# Fitting a nanobody to a phage tail assembly protein

The chosen site on this phage tail assembly protein posed a problem of mixed chemistry. Its helices and loops set greasy side chains beside amides and charges, so a binder had to cover nonpolar surface without stranding polar groups away from water. All structures and binding outcomes described here were computed, not measured.

The target sequence was: MKKNITLTINGDDIRFEVDNDDYNKFVNEMQPTSKVAPAQNFLMRTVVADDKDALKKLLELPGAGIDIVGNLVQEYTPALSITVGKSSVPPSE

The starting nanobody was: QVQLQESGGGLVQAGGSLRLSCAVSGIAASLFVVYWYRQAPGKQRELVAIIYRKGAITYADSAKGRFTISRDNTKNTVYLQMDNLKPEDTAVYYCNAFRLTSDYWGQGTQVTVSS

Backbone model:
């Protein structure tokens, strides 16, 4: 299932659709000597079409790709902090 | 000068636990994306976990559910808590701090998990 995530980056709202296949491909492409390219590929693969050009401009900033991925991953994975009993249930099901 | 020093490795029985430490000196660890990698004999170095500058976390499939990466900014140290260890976790574990053109590595700490 895709999760819809919007990040506000330098005042621009950039929307992403992320699923486990996208996330796993990012993780599997990581190499000790290749960190930037997997991050940029992940972002370009998951950004919604209408926001793609805005993202491309942001990625021209040095170091932006990995920092944006960190924020995207934070929104994609924070639901893993589950307490027994009264946990929040993701609404998309 | 920026230095990374891993510690906490050793010999442990399968099912056991270890906590690795990556002590960062010379600069705040929170300025970097910090990775744990591991390398088993005869294999390529592979990703284990990432902690991003603002605290988000990524785990490789091999680590998910068993390992926990964390950062303590007051001790300037990144940790890897490894639970339910298996023989295939046997490797040298490296911490790596990366940002822009800065790419720092520790010398590694050996983890050996006996069956």
């Amino acid at each position: 299932m895709k999760k819809n995530i919007t990040l506000t980056i330098n005042g621009d709202d950039i929307r992403f659709e992320v699923d486990n296949d996208d996330y796993n491909k990012f993780v599997n492409e990581m190499q000790p000597t290749s960190k930037v390219a997997p991050a940029q590929n992940f972002l370009m693969r998951t950004v919604v079409a209408d926001d793609k050009d805005a993202l491309k401009k942001l990625l021209e900033l040095p170091g932006a790709g990995i920092d944006i991925v960190g924020n995207l991953v934070q929104e994609y994975t924070p639901a893993l902090s589950i307490t027994v009993g009264k946990s929040s249930v993701p609404p998309s099901e | 000068q920026v230095q990374l020093q891993e510690s906490g490795g050793g010999l442990v029985q399968a099912g056991g636990s270890l906590r690795l430490s990556c002590a960062v000196s010379g600069i705040a660890a929170s300025l970097f994306v910090v990775y744990w990698y591991r390398q088993a004999p005869g294999k390529q170095r592979e990703l284990v976990a990432i902690i991003y500058r603002k605290g988000a976390i990524t785990y490789a499939d091999s680590a998910k559910g068993r390992f926990t990466i964390s950062r303590d900014n007051t001790k300037n140290t990144v940790y890897l808590q490894m639970d339910n260890l298996k023989p295939e976790d046997t490797a040298v574990y490296y911490c790596n701090a990366f940002r822009l053109t800065s790419d720092y590595w520790g010398q590694g700490t050996q983890v050996t998990v006996s069956s």

Numbering runs sequentially along each chain and follows no antibody scheme. The nanobody met the target with all three binding loops (CDRs) and some framework residues. Each mutant was built on the current lead, initially the starting design, and replaced it only if predicted to be better.

## K to L at position 54, F to Q at position 98

Binder K54, in CDR2, had no steady contact, while F98, in CDR3, lay against target K35, V36 and I66. The leucine and glutamine variant behaved in the model as a compromised binder. No reliable complex emerged. A polar amide may have covered that largely nonpolar patch poorly, though the leucine could have contributed.

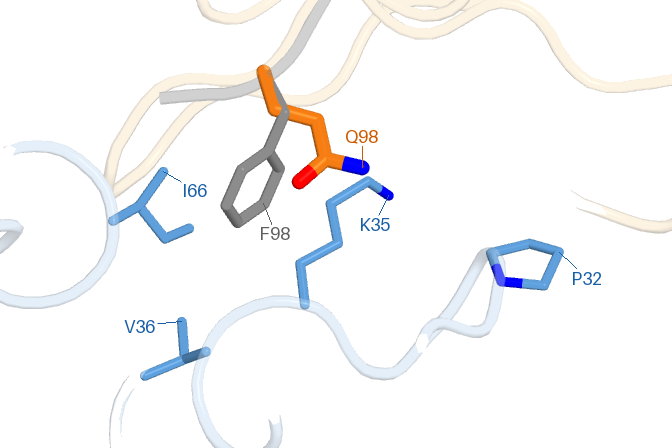
F to Q at position 98, overlaid on the earlier pose near target K35, V36 and I66, with the old side chain gray, the new one orange and target residues blue. These views use one predicted model apiece and draw its polar contacts as dashes; the description keeps to bonds found in a majority of the models.

## I to T at position 50, Y to L at position 52

In CDR2, I50 grazed target M30, and Y52 rested on target I66, V69 and G70. Per the model, the pair probably lowered affinity. The mutant could not be placed with confidence. Glycine leaves a helix surface open to a flat ring, which leucine may have imitated badly, while threonine removed nonpolar bulk nearby.

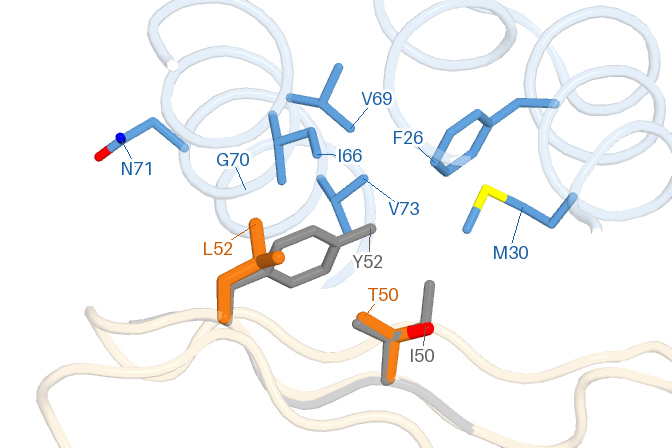
The substitutions at 50 and 52, overlaid on the earlier pose near target M30, I66, V69 and G70.

## I to T at position 57, T to V at position 58

Both CDR2 residues made only glancing contact, I57 with target V73 and T58 with target Y23, V27 and V73. By the model's reckoning, this variant was a stronger binder, and it became the current lead.

V58 settled against target Y23 and V73, while T57 only brushed the target. Trading a hydroxyl for a methyl at 58 plausibly suited those nonpolar neighbors, although neither substitution was tested alone. Elsewhere, binder Y52 lost its packing against target I66, and binder A56 its packing against target G70.

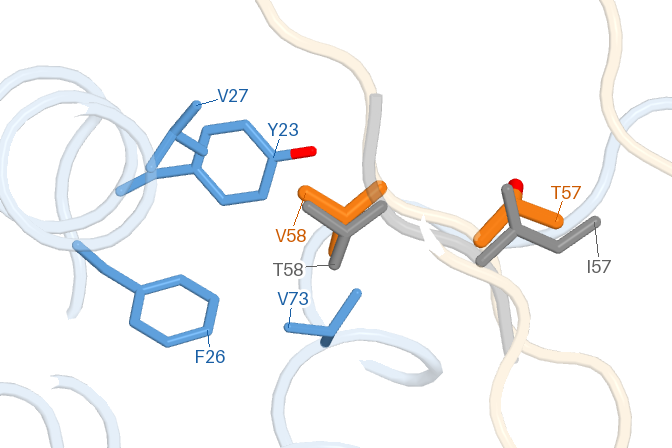
I to T at position 57 and T to V at position 58, beside target Y23, F26, V27 and V73.

## Y to I at position 52, N to W at position 96

Binder Y52 now leaned on target G70, and N96, in CDR3, hydrogen-bonded to target K35. The binder bearing isoleucine and tryptophan was predicted to stick far worse than the current lead. Its placement was uncertain. Tryptophan lacks the oxygen that accepts lysine's hydrogen bond and may have crowded the site, while position 52 lost its ring.

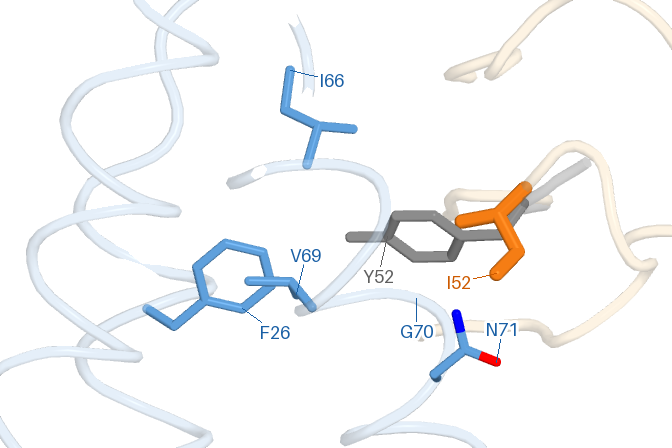
Y to I at position 52, overlaid on the earlier pose near target I66, V69 and G70.

## Y to T at position 52, R to K at position 53

Next to Y52 and its contact with target G70, binder R53 formed a salt bridge with target D67. Applied together, these substitutions were predicted to be highly detrimental. No dependable pose was found. Lysine kept the charge but not arginine's broad hydrogen-bonding head, and threonine was probably too small to replace the ring.

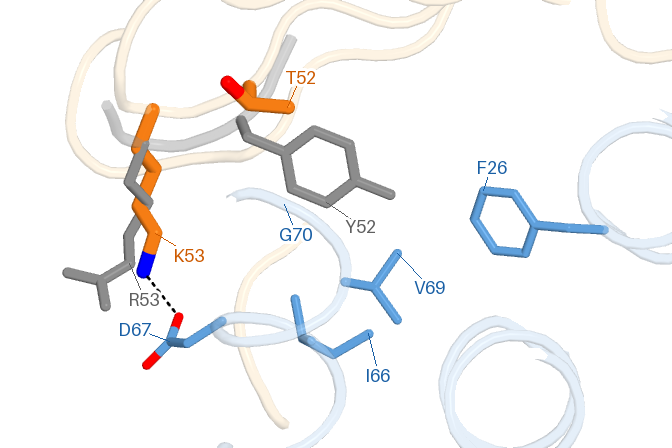
Y to T at position 52 and R to K at position 53, near target I66, D67 and G70.

## Y to S at position 35, R to L at position 53

Binder Y35, in CDR1, lay against target M30 and K35, and R53 paired with target D67. In this binder, serine and leucine reduced predicted binding. The modelled complex was unreliable, but serine presumably left a gap, and leucine could not form a salt bridge.

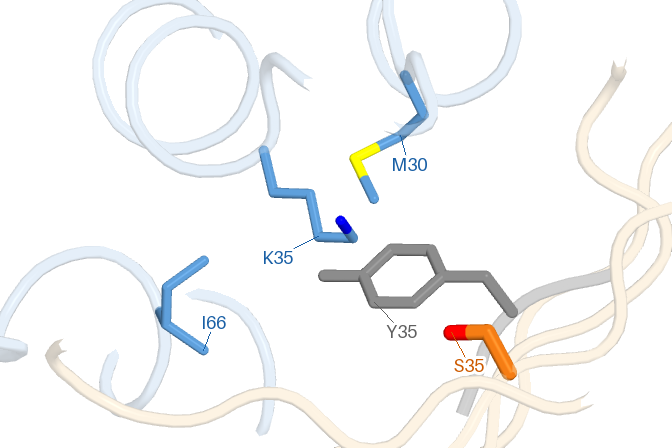
Y to S at position 35, near target M30, K35 and I66.

## Y to D at position 35, L to W at position 100

Y35 covered target M30 and K35, while L100, in CDR3, touched target P62. The variant behaved computationally as a severely compromised binder, with no settled pose. Aspartate might seem a natural partner for lysine, but it would also put a charge beside methionine and give up the ring. The bulky tryptophan may have added to the trouble.

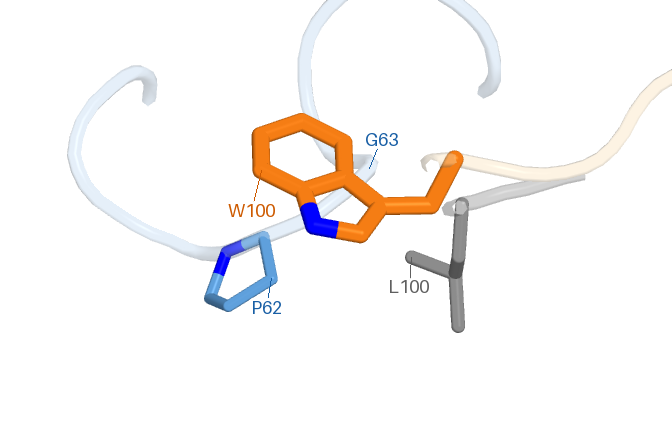
L to W at position 100, overlaid on the earlier pose near target P62 and G63.

## F to I at position 98, D to L at position 103

Both CDR3 residues engaged target K35, D103 through a salt bridge and F98 through packing that extended to target V36 and I66. Per the model, the pair probably lowered affinity sharply. Without a trustworthy structure, I could only infer that losing both ring and countercharge left the lysine poorly accommodated.

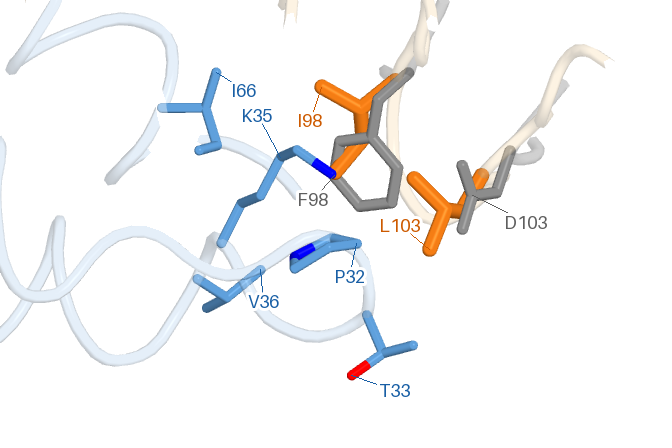
F to I at position 98 and D to L at position 103, near target K35, V36 and I66.

## Y to F at position 35, Y to V at position 52

These binder tyrosines sat against target M30 and K35, and target G70, respectively. By the model's reckoning, the variant was a weaker binder than the current lead. It could not be positioned reliably. Phenylalanine removed only a hydroxyl whereas valine removed a whole ring, so I suspected position 52, without being able to clear position 35.

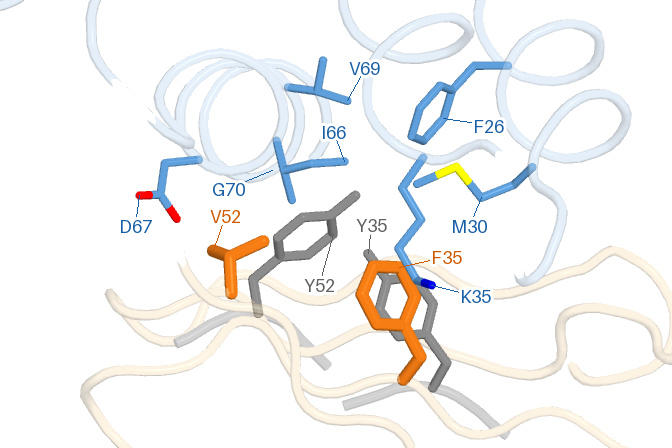
Y to F at position 35 and Y to V at position 52, near target M30, K35 and G70.

## F to I at position 98, D to S at position 103

Again F98 covered target K35, V36 and I66, and D103 paired with that lysine. The binder bearing isoleucine and serine was expected to stick far worse than the current lead, and its pose was unresolved. A small polar residue at 103 thus did not rescue the isoleucine mutant, which pointed to the missing charge, the missing ring or both.

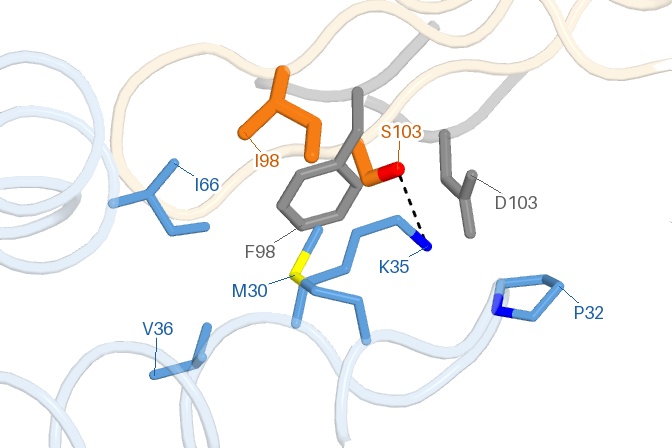
F to I at position 98 and D to S at position 103, near target K35, V36 and I66.

## Y to T at position 35, Y to M at position 52

Binder Y35 contacted target M30 and K35, and Y52 contacted target G70. Applied to the current lead, threonine and methionine were predicted to be very damaging. No convincing complex formed. Methionine is greasy but flexible and threonine is short, so probably neither supplied a ring's broad, rigid face.

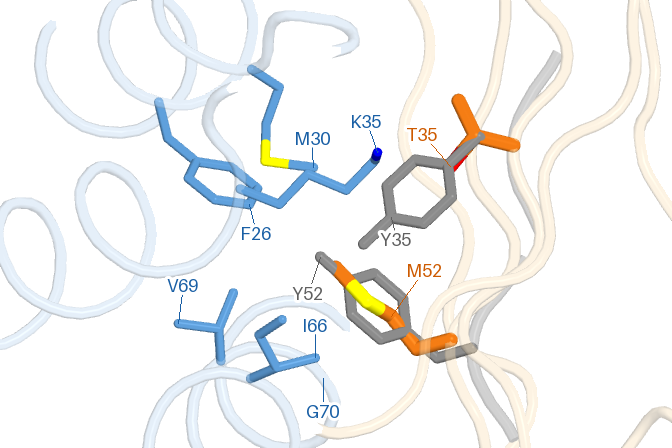
Y to T at position 35 and Y to M at position 52, near target M30, K35, I66 and G70.

## V to R at position 33, Y to F at position 59

V33, in CDR1, lightly touched target I66, and Y59, in CDR2, skimmed target Y23 and V27. In this binder, the pair greatly reduced predicted binding and left the pose in doubt. A long, charged arginine beside the target's isoleucine seemed a likelier cause than a lost peripheral hydroxyl.

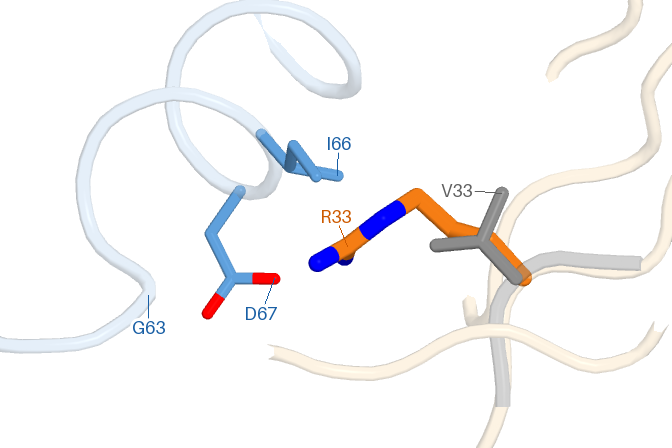
V to R at position 33, overlaid on the earlier pose near target G63, I66 and D67.

## A to D at position 56, F to M at position 98

A56, in CDR2, sat against target Q74, and F98 against target K35, V36 and I66. The variant behaved in the calculations as a badly compromised binder, lacking a credible pose. Aspartate may have been costly to strip of water where only a methyl had fitted, and methionine may have filled the ring's place poorly.

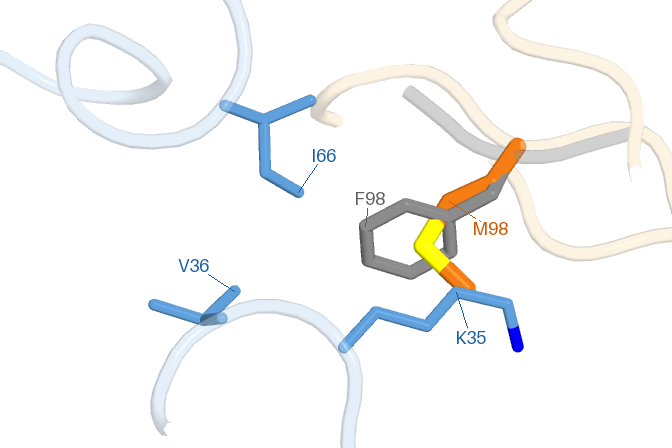
F to M at position 98, overlaid on the earlier pose near target K35, V36 and I66.

## Y to I at position 52, K to S at position 54

Binder Y52 rested on target G70, and K54 by now brushed target N71 and Q74. Per the model, these substitutions probably lowered affinity a great deal. The mutant had no secure placement. Isoleucine at 52 had now fared badly with different partners, strengthening the suspicion that this position needed a ring.

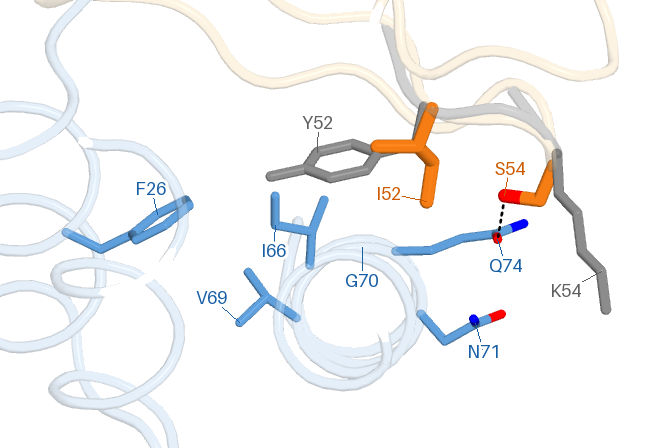
Y to I at position 52 and K to S at position 54, near target G70, N71 and Q74.

## Y to F at position 52, K to N at position 54

The same residues were replaced, Y52 against target G70 and K54 at the fringe of target N71 and Q74. By the model's reckoning, this variant was a stronger binder, and it became the current lead.

F52 nestled among target F26, I66, V69 and G70, and N54 hydrogen-bonded to target N71 and the backbone of G70. Binder V33 also gained packing against target I66, and binder I50 against target F26. Shedding the hydroxyl probably let the ring sit better in a nonpolar hollow, while the short amide matched the polar rim. Their shares of the gain could not be separated.

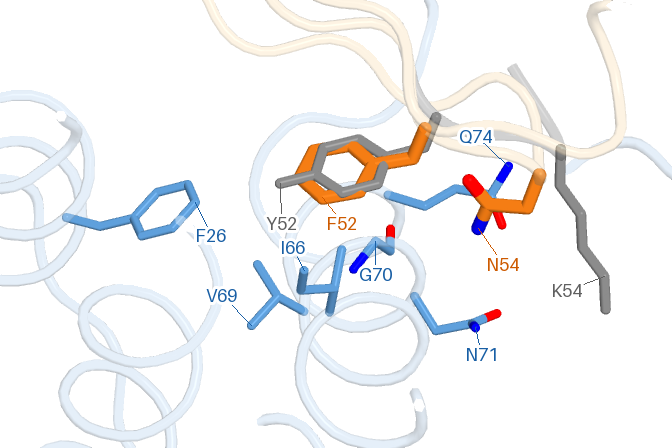
Y to F at position 52 and K to N at position 54, beside target F26, I66, V69, G70 and N71.

## F to V at position 52, Y to G at position 59

Binder F52 occupied the hollow at target F26, I66, V69 and G70, while Y59 grazed target Y23 and V27. The binder bearing valine and glycine was predicted to stick far worse than the current lead. No firm pose resulted. Valine probably underfilled the hollow, and glycine may have loosened CDR2.

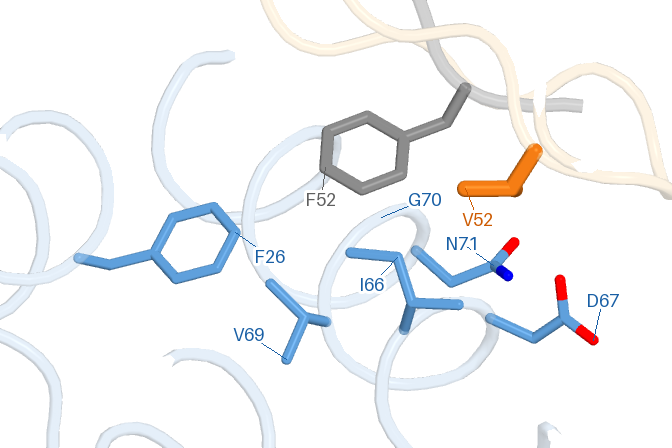
F to V at position 52, near target F26, I66, V69 and G70.

## A to I at position 28, V to T at position 33

In CDR1, A28 had no lasting target contact, and V33 lay against target I66. Applied to this binder, the pair was predicted to be beneficial, and the mutant became the current lead. I28 still made no steady contact, and T33, similar in shape to valine, stayed against target I66. The contacts did not explain the gain.

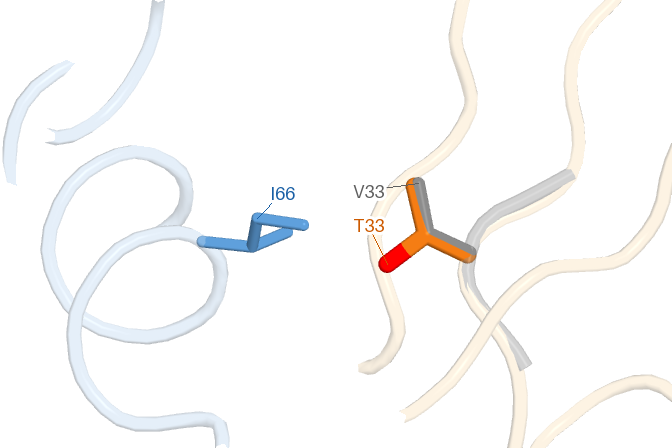
V to T at position 33, beside target I66.

## F to Y at position 32, Y to F at position 59

F32, in CDR1, made no persistent contact, and Y59 skimmed target Y23 and V27. In this binder, the pair left predicted binding about the same, so the current lead was kept.

Y32 stayed clear of the target, F59 kept the same light touch, and binder K64 gained a hydrogen bond to target N24. The apparent tolerance of F59 suggested that arginine at 33 had caused the earlier loss.

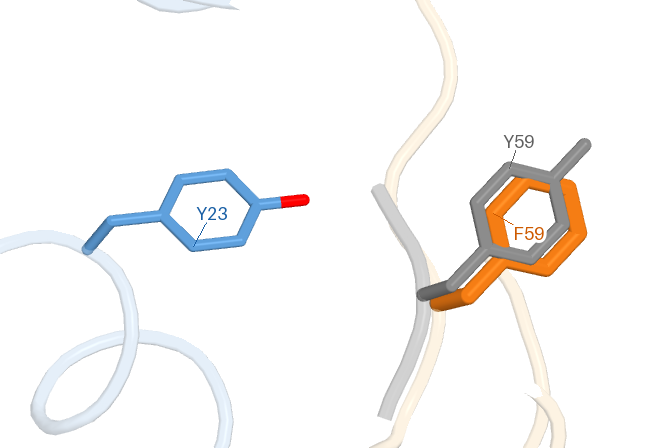
Y to F at position 59, beside target Y23.

## N to D at position 54, F to I at position 98

Binder N54 hydrogen-bonded to target N71, Q74 and the backbone of G70, and F98 covered target K35, V36 and I66. The variant behaved in the model as a greatly compromised binder, with no reliable pose. Aspartate cannot donate hydrogen bonds as asparagine does, but every mutant with isoleucine at 98 had fared badly, so the blame remained uncertain.

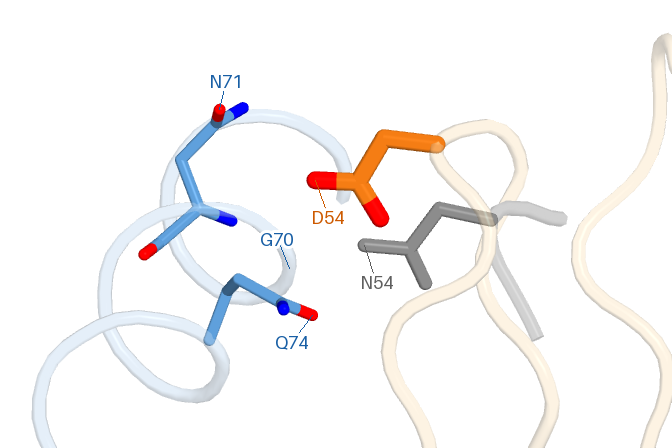
N to D at position 54, near target G70, N71 and Q74.

## The final design and what the predictions favored

The best design carried I28, T33, F52, N54, T57 and V58. It was predicted to bind far better than the starting nanobody, with moderate confidence in the modelled interface.

Its sequence was: QVQLQESGGGLVQAGGSLRLSCAVSGIIASLFTVYWYRQAPGKQRELVAIIFRNGATVYADSAKGRFTISRDNTKNTVYLQMDNLKPEDTAVYYCNAFRLTSDYWGQGTQVTVSS

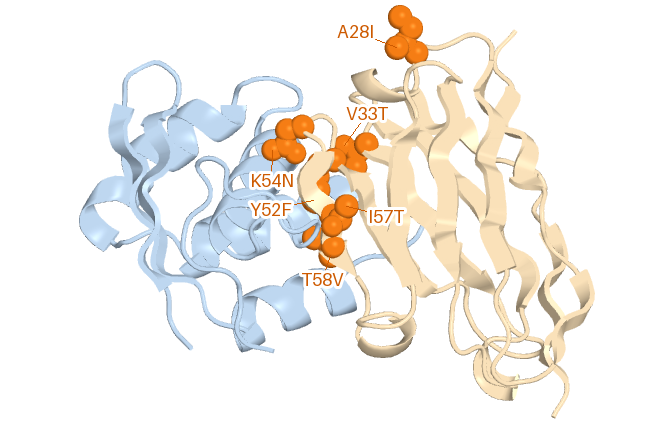
The final complex, with the target pale blue, the binder pale orange and side chains that differ from the start as orange spheres.

The predictions favored a nonpolar center with aromatic rings at binder positions 52 and 98. F52 lay over target F26, I66, V69 and G70, and F98 over target K35, V36 and I66. Every mutant lacking either ring fared worse, although each carried a second substitution. Around them, the preferred design had Y35 against target M30 and K35, a compact uncharged residue at 33 against target I66, and valine at 58 against target Y23, F26 and V73. Framework residues Y37, R45, L47 and W105, never varied, held the target's loop from M30 to P32.

At the rim, the predictions favored matched polar partners: binder N54 for target N71, Q74 and the G70 backbone, binder R53 and R99 for target D67, and binder N96 and D103 for target K35. They argued against swapping the central rings for branched or flexible chains, breaking the salt bridges, and introducing charge at binder positions 33, 35 or 56.